The target is a STAS/SEC14 domain-containing protein from a Polyangiaceae bacterium, or possibly one domain of it. Its binding site is a largely helical surface bordered by loops, with both nonpolar and charged side chains.

Target sequence: MRTDHDTEPLIVGPHEFRFVPPNQVRFYLRDTFDGPEVEAHLQFGYKYAELCGGLVECIVDMSQFKRVTESGRQRLTRVERPYPYHGCALLGGSFPTRTIANMIIAAGRVLTPKSFSFPIKFVDTWEDAEAWFQELQAKRRA

The starting design, a 66-residue minibinder with three helices: DKLRRRYLRKFRRIFKRALRQYIALRGDDDDDDDNGDFLRRLYRAYRRYRDDDDGGEALFEYFLRV

Structure prediction before any mutation:
Amino acid sequence: MRTDHDTEPLIVGPHEFRFVPPNQVRFYLRDTFDGPEVEAHLQFGYKYAELCGGLVECIVDMSQFKRVTESGRQRLTRVERPYPYHGCALLGGSFPTRTIANMIIAAGRVLTPKSFSFPIKFVDTWEDAEAWFQELQAKRRA
Amino acid sequence: DKLRRRYLRKFRRIFKRALRQYIALRGDDDDDDDNGDFLRRLYRAYRRYRDDDDGGEALFEYFLRV
């Protein structure tokens, strides 16, 4: 049963969103991430979590990510519905970029703490992200 | 209110640690992105507000607004 979600990305502005079966979403962020684009990424996550019948693994590729706008920071930090993640791996990015991402998560915990209850991990490689998801999955199985 | 202040202190601590490390690494960032520029603006705001009674709140608002 092939779905368009397995092979075709969704392009939102400069960004690329992908669903990777069985239960992973990937967000390739490029250049500037603004409020409307943040909204689209939330809806993408919710959509595929529903299609999977549960939570998804999330990878955010920050290697080409340069800026988040005021509207982006506002939307990322004020999320009333919990993110549908088993965990979120934040891959790559410059030191300033990782710092800003970390601060956005911290700010979200100030503003909507229940929505930011999922674990996060900053990783350098895809292999590290997948190994971490396997650790999380093993904990759930127990 | 008490919980919010605790999270705000954690927010400021993350920021302070990151700034100290960023200053130590400043020669390595030849291709400064907009996040680097934003982090430098946050550093200036931190210095401006660090001694104010509500400076943690002000820095947090700056981060969200700018």

Every structure and outcome here is computed; none has been measured. Each design is compared with the reference, the best so far, which is initially the starting design.

The first design carries D29E, F60D and L64G. Loop residue Asp29 has no steady contact, while in helix 3 Phe60 rests on the target's Ala107, Val110 and Leu111, and Leu64 on its Thr77 and Leu111. This is a far poorer predicted binder, with no reliable placement on the target. Putting a charge against nonpolar residues and removing the neighboring leucine's side chain could both hurt.

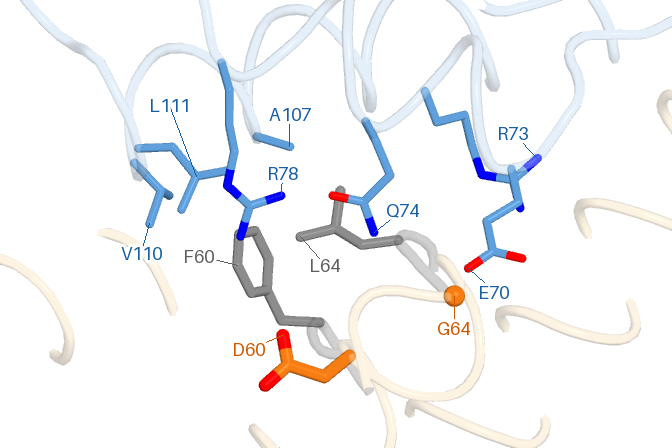
L64G and F60D, overlaid on the reference pose near the target's Gln74, Ala107, Val110 and Leu111, with old side chains gray, new ones orange and target residues blue. Here and below, any dashes link polar atoms that lie close in one sampled model; the text counts only contacts that most of the models share.

Next come F15W, A18Y and F60R. In helix 1, Phe15 touches the target's Met103 and Ala18 its Thr99; Phe60 covers the nonpolar patch around its Ala107. Again the result is a much poorer predicted binder, and its position is uncertain. Arginine probably suits that patch badly, and the larger rings may crowd helix 1.

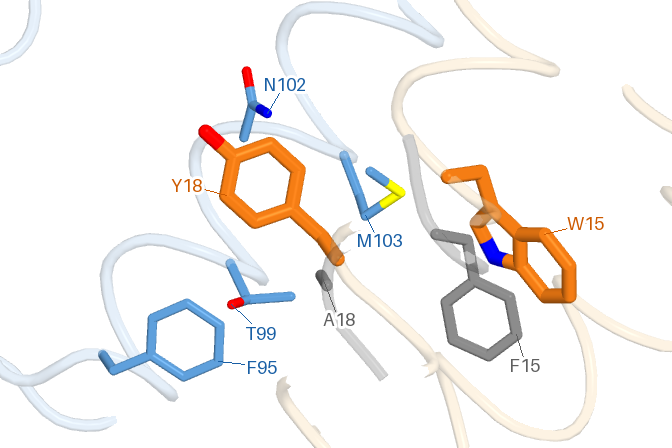
A18Y and F15W beside the target's Phe95, Thr99, Asn102 and Met103.

Another design combines I14W, F60L and R65Y. Ile14 meets the target's Asn102, Phe60 lies on the same patch, and Arg65 only grazes the target. It is a poorer predicted binder. Yet Leu60 keeps the phenylalanine's partners, Trp14 adds the target's Met103, and Tyr65 hydrogen-bonds to its Arg78. These contacts do not explain the decline.

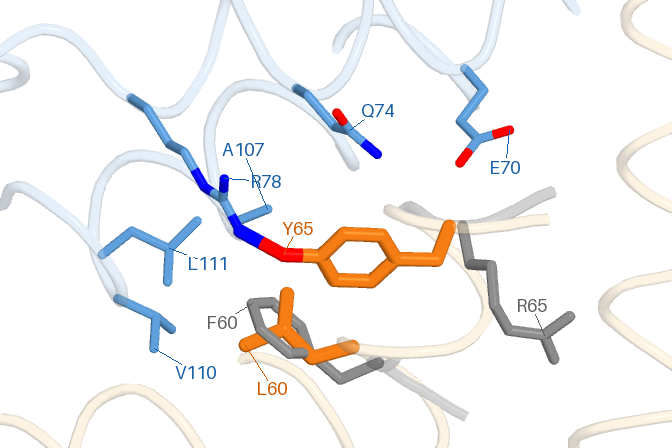
F60L and R65Y with the target's Gln74, Arg78, Ala107, Val110 and Leu111.

F63L, L64Q and V66L alter the binder's C-terminal end. Phe63 sits against the target's Arg73, Met103, Ile104 and Ala107, and Leu64 against its Thr77 and Leu111; Val66 makes a backbone hydrogen bond with its Arg73. A far poorer predicted binder results, without a dependable pose. Losing a ring and a nonpolar neighbor together may undermine helix 3's grip.

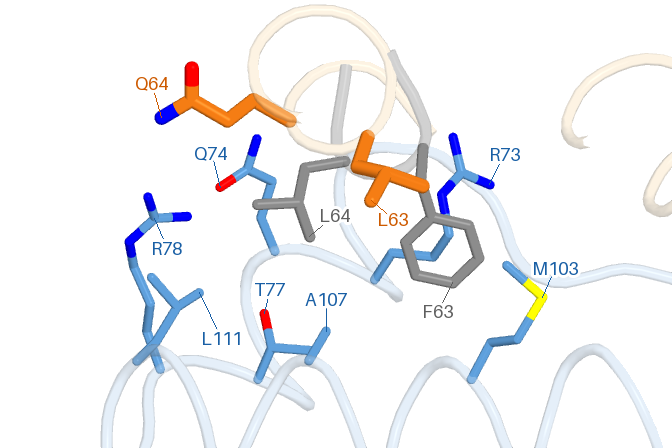
F63L and L64Q, overlaid on the reference pose near the target's Arg73, Thr77, Met103 and Leu111.

A18G, F38W and L64I touch all three helices. Ala18 contacts the target's Thr99, Phe38 in helix 2 lies against its Arg73 and Ile100, and Leu64 has a backbone hydrogen bond with its Gln74. This too is a much poorer predicted binder. Trp38 keeps both partners, but Gly18 hardly reaches the target and Ile64 loses the hydrogen bond. Glycine may also destabilize helix 1.

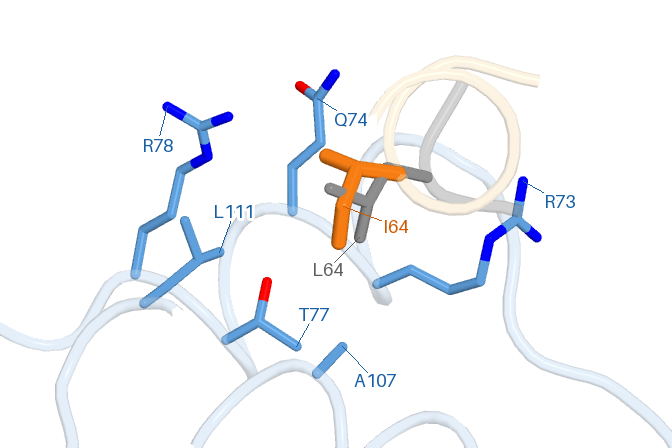
L64I among the target's Arg73, Gln74, Thr77 and Leu111.

With D33G, D34E and L64H, the mutations fall on Asp33, hydrogen-bonded to the target's Ser94, on Asp34, against its Arg67, and again on Leu64. The design is a poorer predicted binder. Glu34 gains a salt bridge to the target's Arg67 and His64 a hydrogen bond to its Thr77, but the bonds to its Ser94 and Gln74 disappear. The new polar contacts apparently do not compensate.

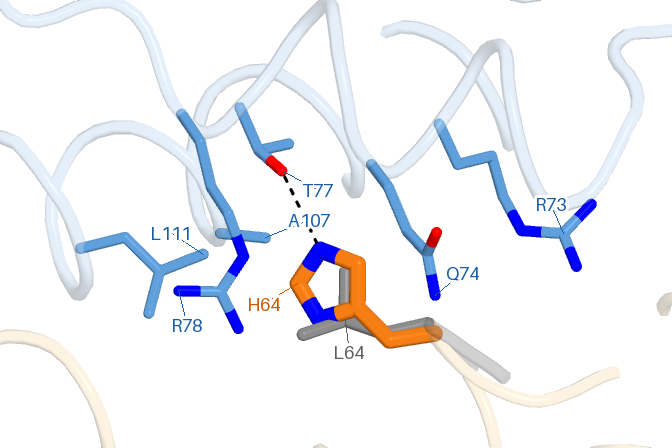
L64H facing the target's Arg73, Gln74, Thr77 and Leu111.

Now consider Y7R, G36A and R65T. Tyr7 in helix 1 leans on the target's Arg109 and Val110, Gly36 skims its Pro96, and Arg65 makes little contact. This design is a better predicted binder and becomes the reference, carrying all three mutations forward. Arg7 lies along the target's Val110 and Pro113, Ala36 meets its Pro96, and Thr65 stays peripheral. Alanine may steady helix 2 while filling a small gap, though no mutation is tested alone.

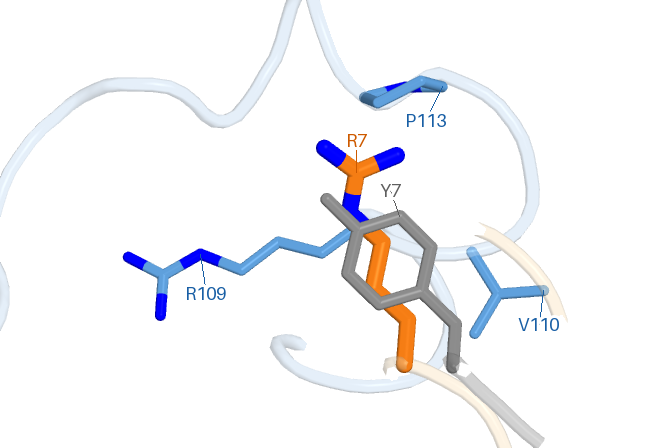
Y7R near the target's Arg109, Val110 and Pro113.

The next design introduces Y22T, F38V and V66I. Tyr22 in helix 1 rests on the target's Phe95, Phe38 spans its Arg73 and Ile100, and Val66 bonds to that arginine through the backbone. The outcome is a far poorer predicted binder. Ile66 preserves the bond, but Thr22 scarcely reaches the target's Phe95 and Val38 retains only its Ile100. Both replacements are probably too short.

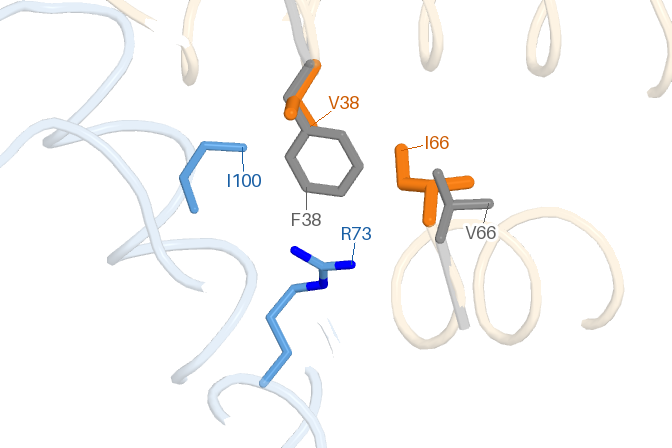
F38V and V66I beside the target's Arg73 and Ile100.

A18V, Y22M and N35W follow. Ala18 and Tyr22 share the target's Phe95, while Asn35 in helix 2 hydrogen-bonds to its Thr97 and the backbone of its Lys66. They yield a much poorer predicted binder. Val18 trades the target's Phe95 for its Met103, and Met22 stays on Phe95. Trp35 touches many residues but exchanges both hydrogen bonds for one to the backbone of the target's Pro96, suggesting that bulk cannot replace asparagine's polar fit.

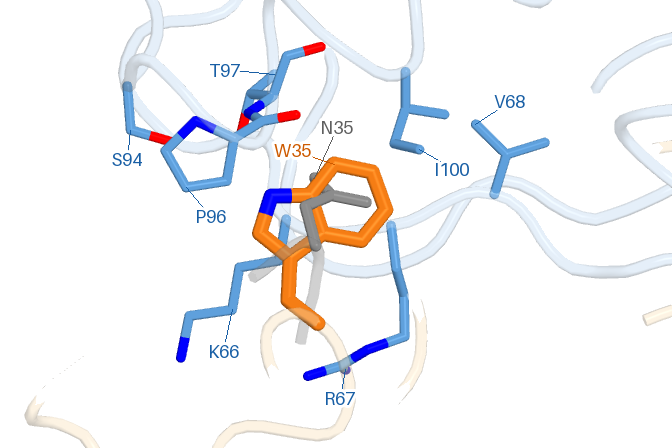
N35W among the target's Lys66, Arg67, Pro96, Thr97 and Ile100.

In the design with R7H, L39F and L42I, Arg7 gives up its place on the target's Val110 and Pro113. The other sites are in helix 2: Leu39 touches the target's Pro96, Thr99 and Ile100, and Leu42 its Met103. This one is a poorer predicted binder. His7 meets the target's Arg109 and Val110, and Phe39 extends to Met103, which Ile42 leaves. Asn35 loses its bond to the target's Thr97, perhaps because the larger ring shifts helix 2.

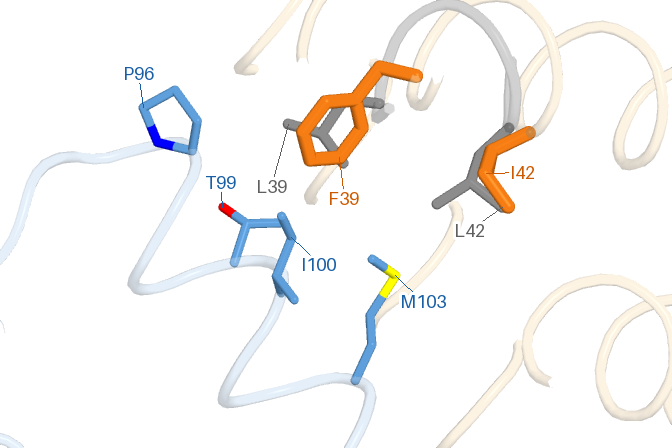
L39F and L42I with the target's Pro96, Thr99, Ile100 and Met103.

D32Y, F63Y and L64Q replace a loop residue that brushes the target's Lys66 and the helix 3 pair that covers its Met103, Ile104, Thr77 and Leu111. The combination makes a far poorer predicted binder. Tyr32 finds no steady partner. Tyr63 loses the target's Met103 and Ile104, and Gln64 keeps only the backbone bond with its Gln74. Added polarity seems ill suited to this surface.

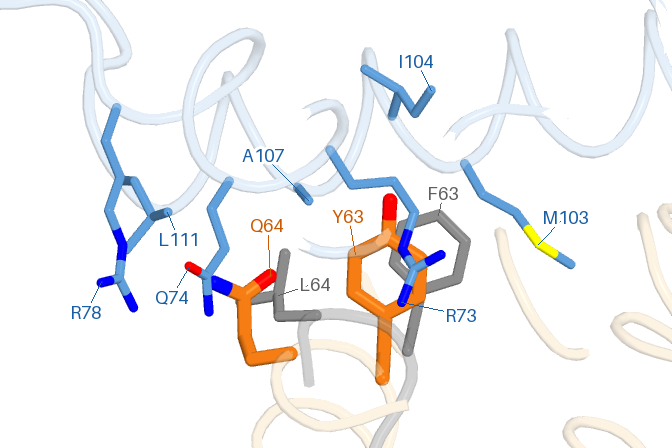
F63Y and L64Q near the target's Arg73, Gln74, Met103, Ile104 and Leu111.

R7G, D34E and F63L revisit Arg7 on the target's Val110, Asp34 on its Arg67, and the well-surrounded Phe63. Here the result is a poorer predicted binder. Glu34 again forms its salt bridge, but Gly7 makes almost no contact, and Leu63 packs against only the target's Met103, although its backbone bond survives. Leucine probably underfills the ring's space.

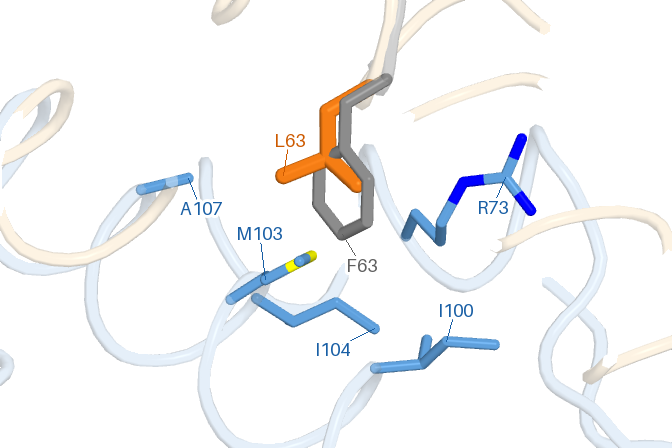
F63L among the target's Arg73, Ile100, Met103, Ile104 and Ala107.

Then come L8A, A18Q and V66S. Leu8 just reaches the target's Val110, Ala18 touches its Phe95 and Thr99, and Val66 has the backbone bond with its Arg73. This is a better predicted binder and the new reference, so all three stay. Ala8 and Ser66 make little or no contact, but Gln18 reaches the target's Asn102 and Met103. The binder's Phe11, Ile14 and Leu19 also find new partners, though they do so in some poorer designs too. Glutamine's flexible length may fit where glycine, valine and tyrosine do not.

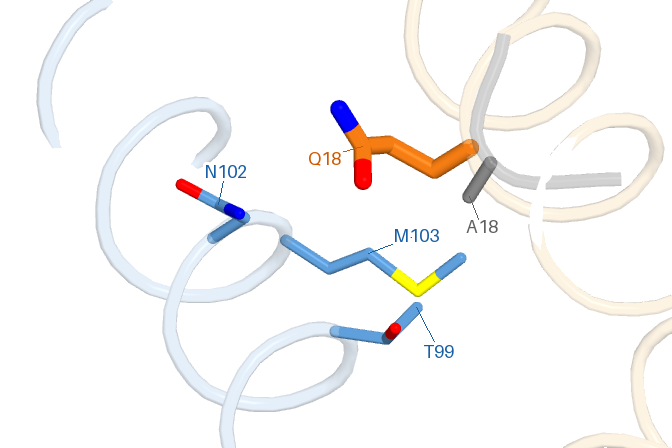
A18Q, with the two binders superimposed, near the target's Thr99, Asn102 and Met103.

Another design makes R4Y, D34P and N35A. Arg4 now has no steady contact, Asp34 lies against the target's Arg67, and Asn35 bonds to its Lys66 and Thr97. It proves a poorer predicted binder. Tyr4 stays clear of the target and Pro34 still meets Arg67, but Ala35 touches only the target's Pro96. As with tryptophan here, losing asparagine's hydrogen bonds is a plausible cause.

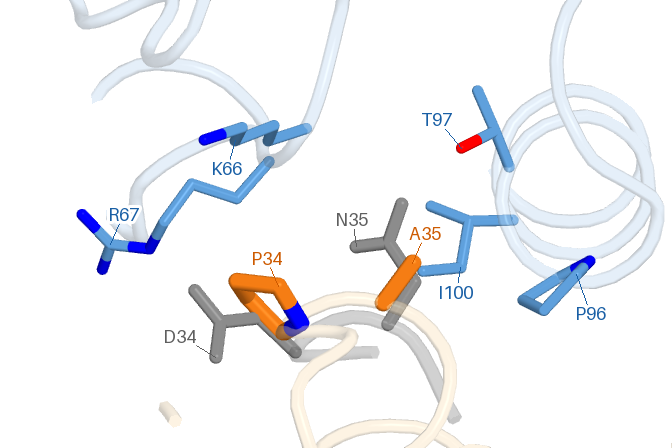
N35A and D34P beside the target's Lys66, Arg67, Pro96 and Thr97.

Y22M, F38W and S66P change Tyr22, on the target's Phe95 and Pro96; Phe38, on its Arg73 and Ile100; and the lightly engaged Ser66. A much poorer predicted binder emerges, with no trustworthy placement. Met22 and Trp38 have each appeared in another large decline, so either is suspect, but their effects cannot be separated.

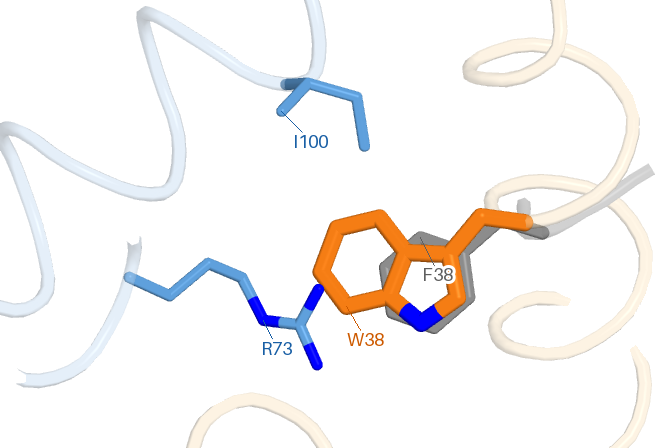
F38W next to the target's Arg73 and Ile100.

I14V, Q21G and F38L each shrink a side chain. Ile14 contacts the target's Ala106, Gln21 grazes its Phe95, and Phe38 lies on its Arg73 and Ile100. The design is a better predicted binder and takes over as the reference with all three. Val14 adds the target's Val110, Gly21 remains marginal, and Leu38 keeps both partners; the binder's Phe15 also gains the target's Ala107. Leucine may offer the reach valine lacks without tryptophan's bulk, although the credit may be shared.

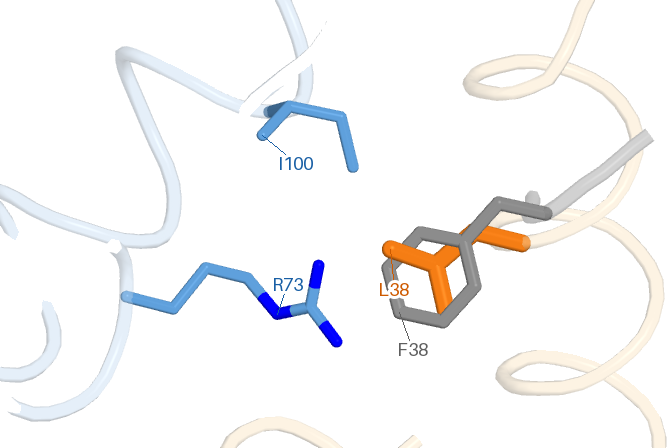
F38L against the target's Arg73 and Ile100.

That design is the best overall, a far better predicted binder than the start, with a confidently modelled interface. It carries Y7R, L8A, I14V, A18Q, Q21G, G36A, F38L, R65T and V66S.

Final sequence: DKLRRRRARKFRRVFKRQLRGYIALRGDDDDDDDNADLLRRLYRAYRRYRDDDDGGEALFEYFLTS

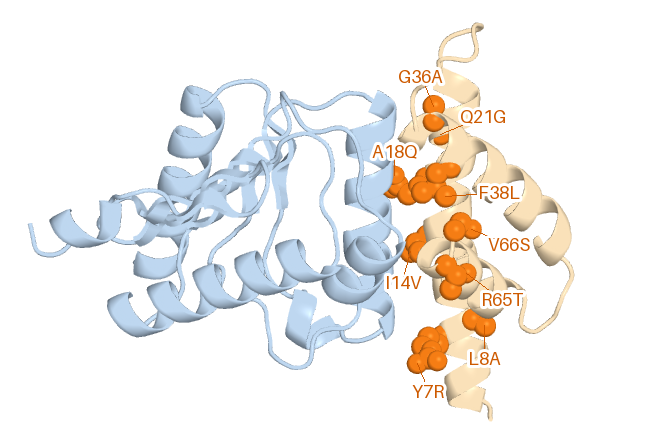
The final complex, with the target pale blue, the binder pale orange and side chains that differ from the start as orange spheres.

Since mutations always come in groups, preferences at single positions remain inferences. The predictions favor nonpolar cover for the target's helical face from Ile100 to Leu111, supplied by the binder's Phe11, Val14, Phe15, Leu19, Leu39, Phe60 and Phe63, with Leu64 alongside at the target's Arg73 and Gln74. They favor a medium-sized nonpolar residue at binder position 38, an aromatic at 22 against the target's Phe95, and alanine at 36 against its Pro96. At the edges they favor long, flexible Arg7 and Gln18, and Asn35 for its hydrogen bonds to the target's Lys66 and Thr97. They disfavor charge at binder position 60, polar or smaller replacements at 63 and 64, and tryptophan at 35 or 38. An extra salt bridge or hydrogen bond does not rescue predicted binding when established contacts are lost alongside it.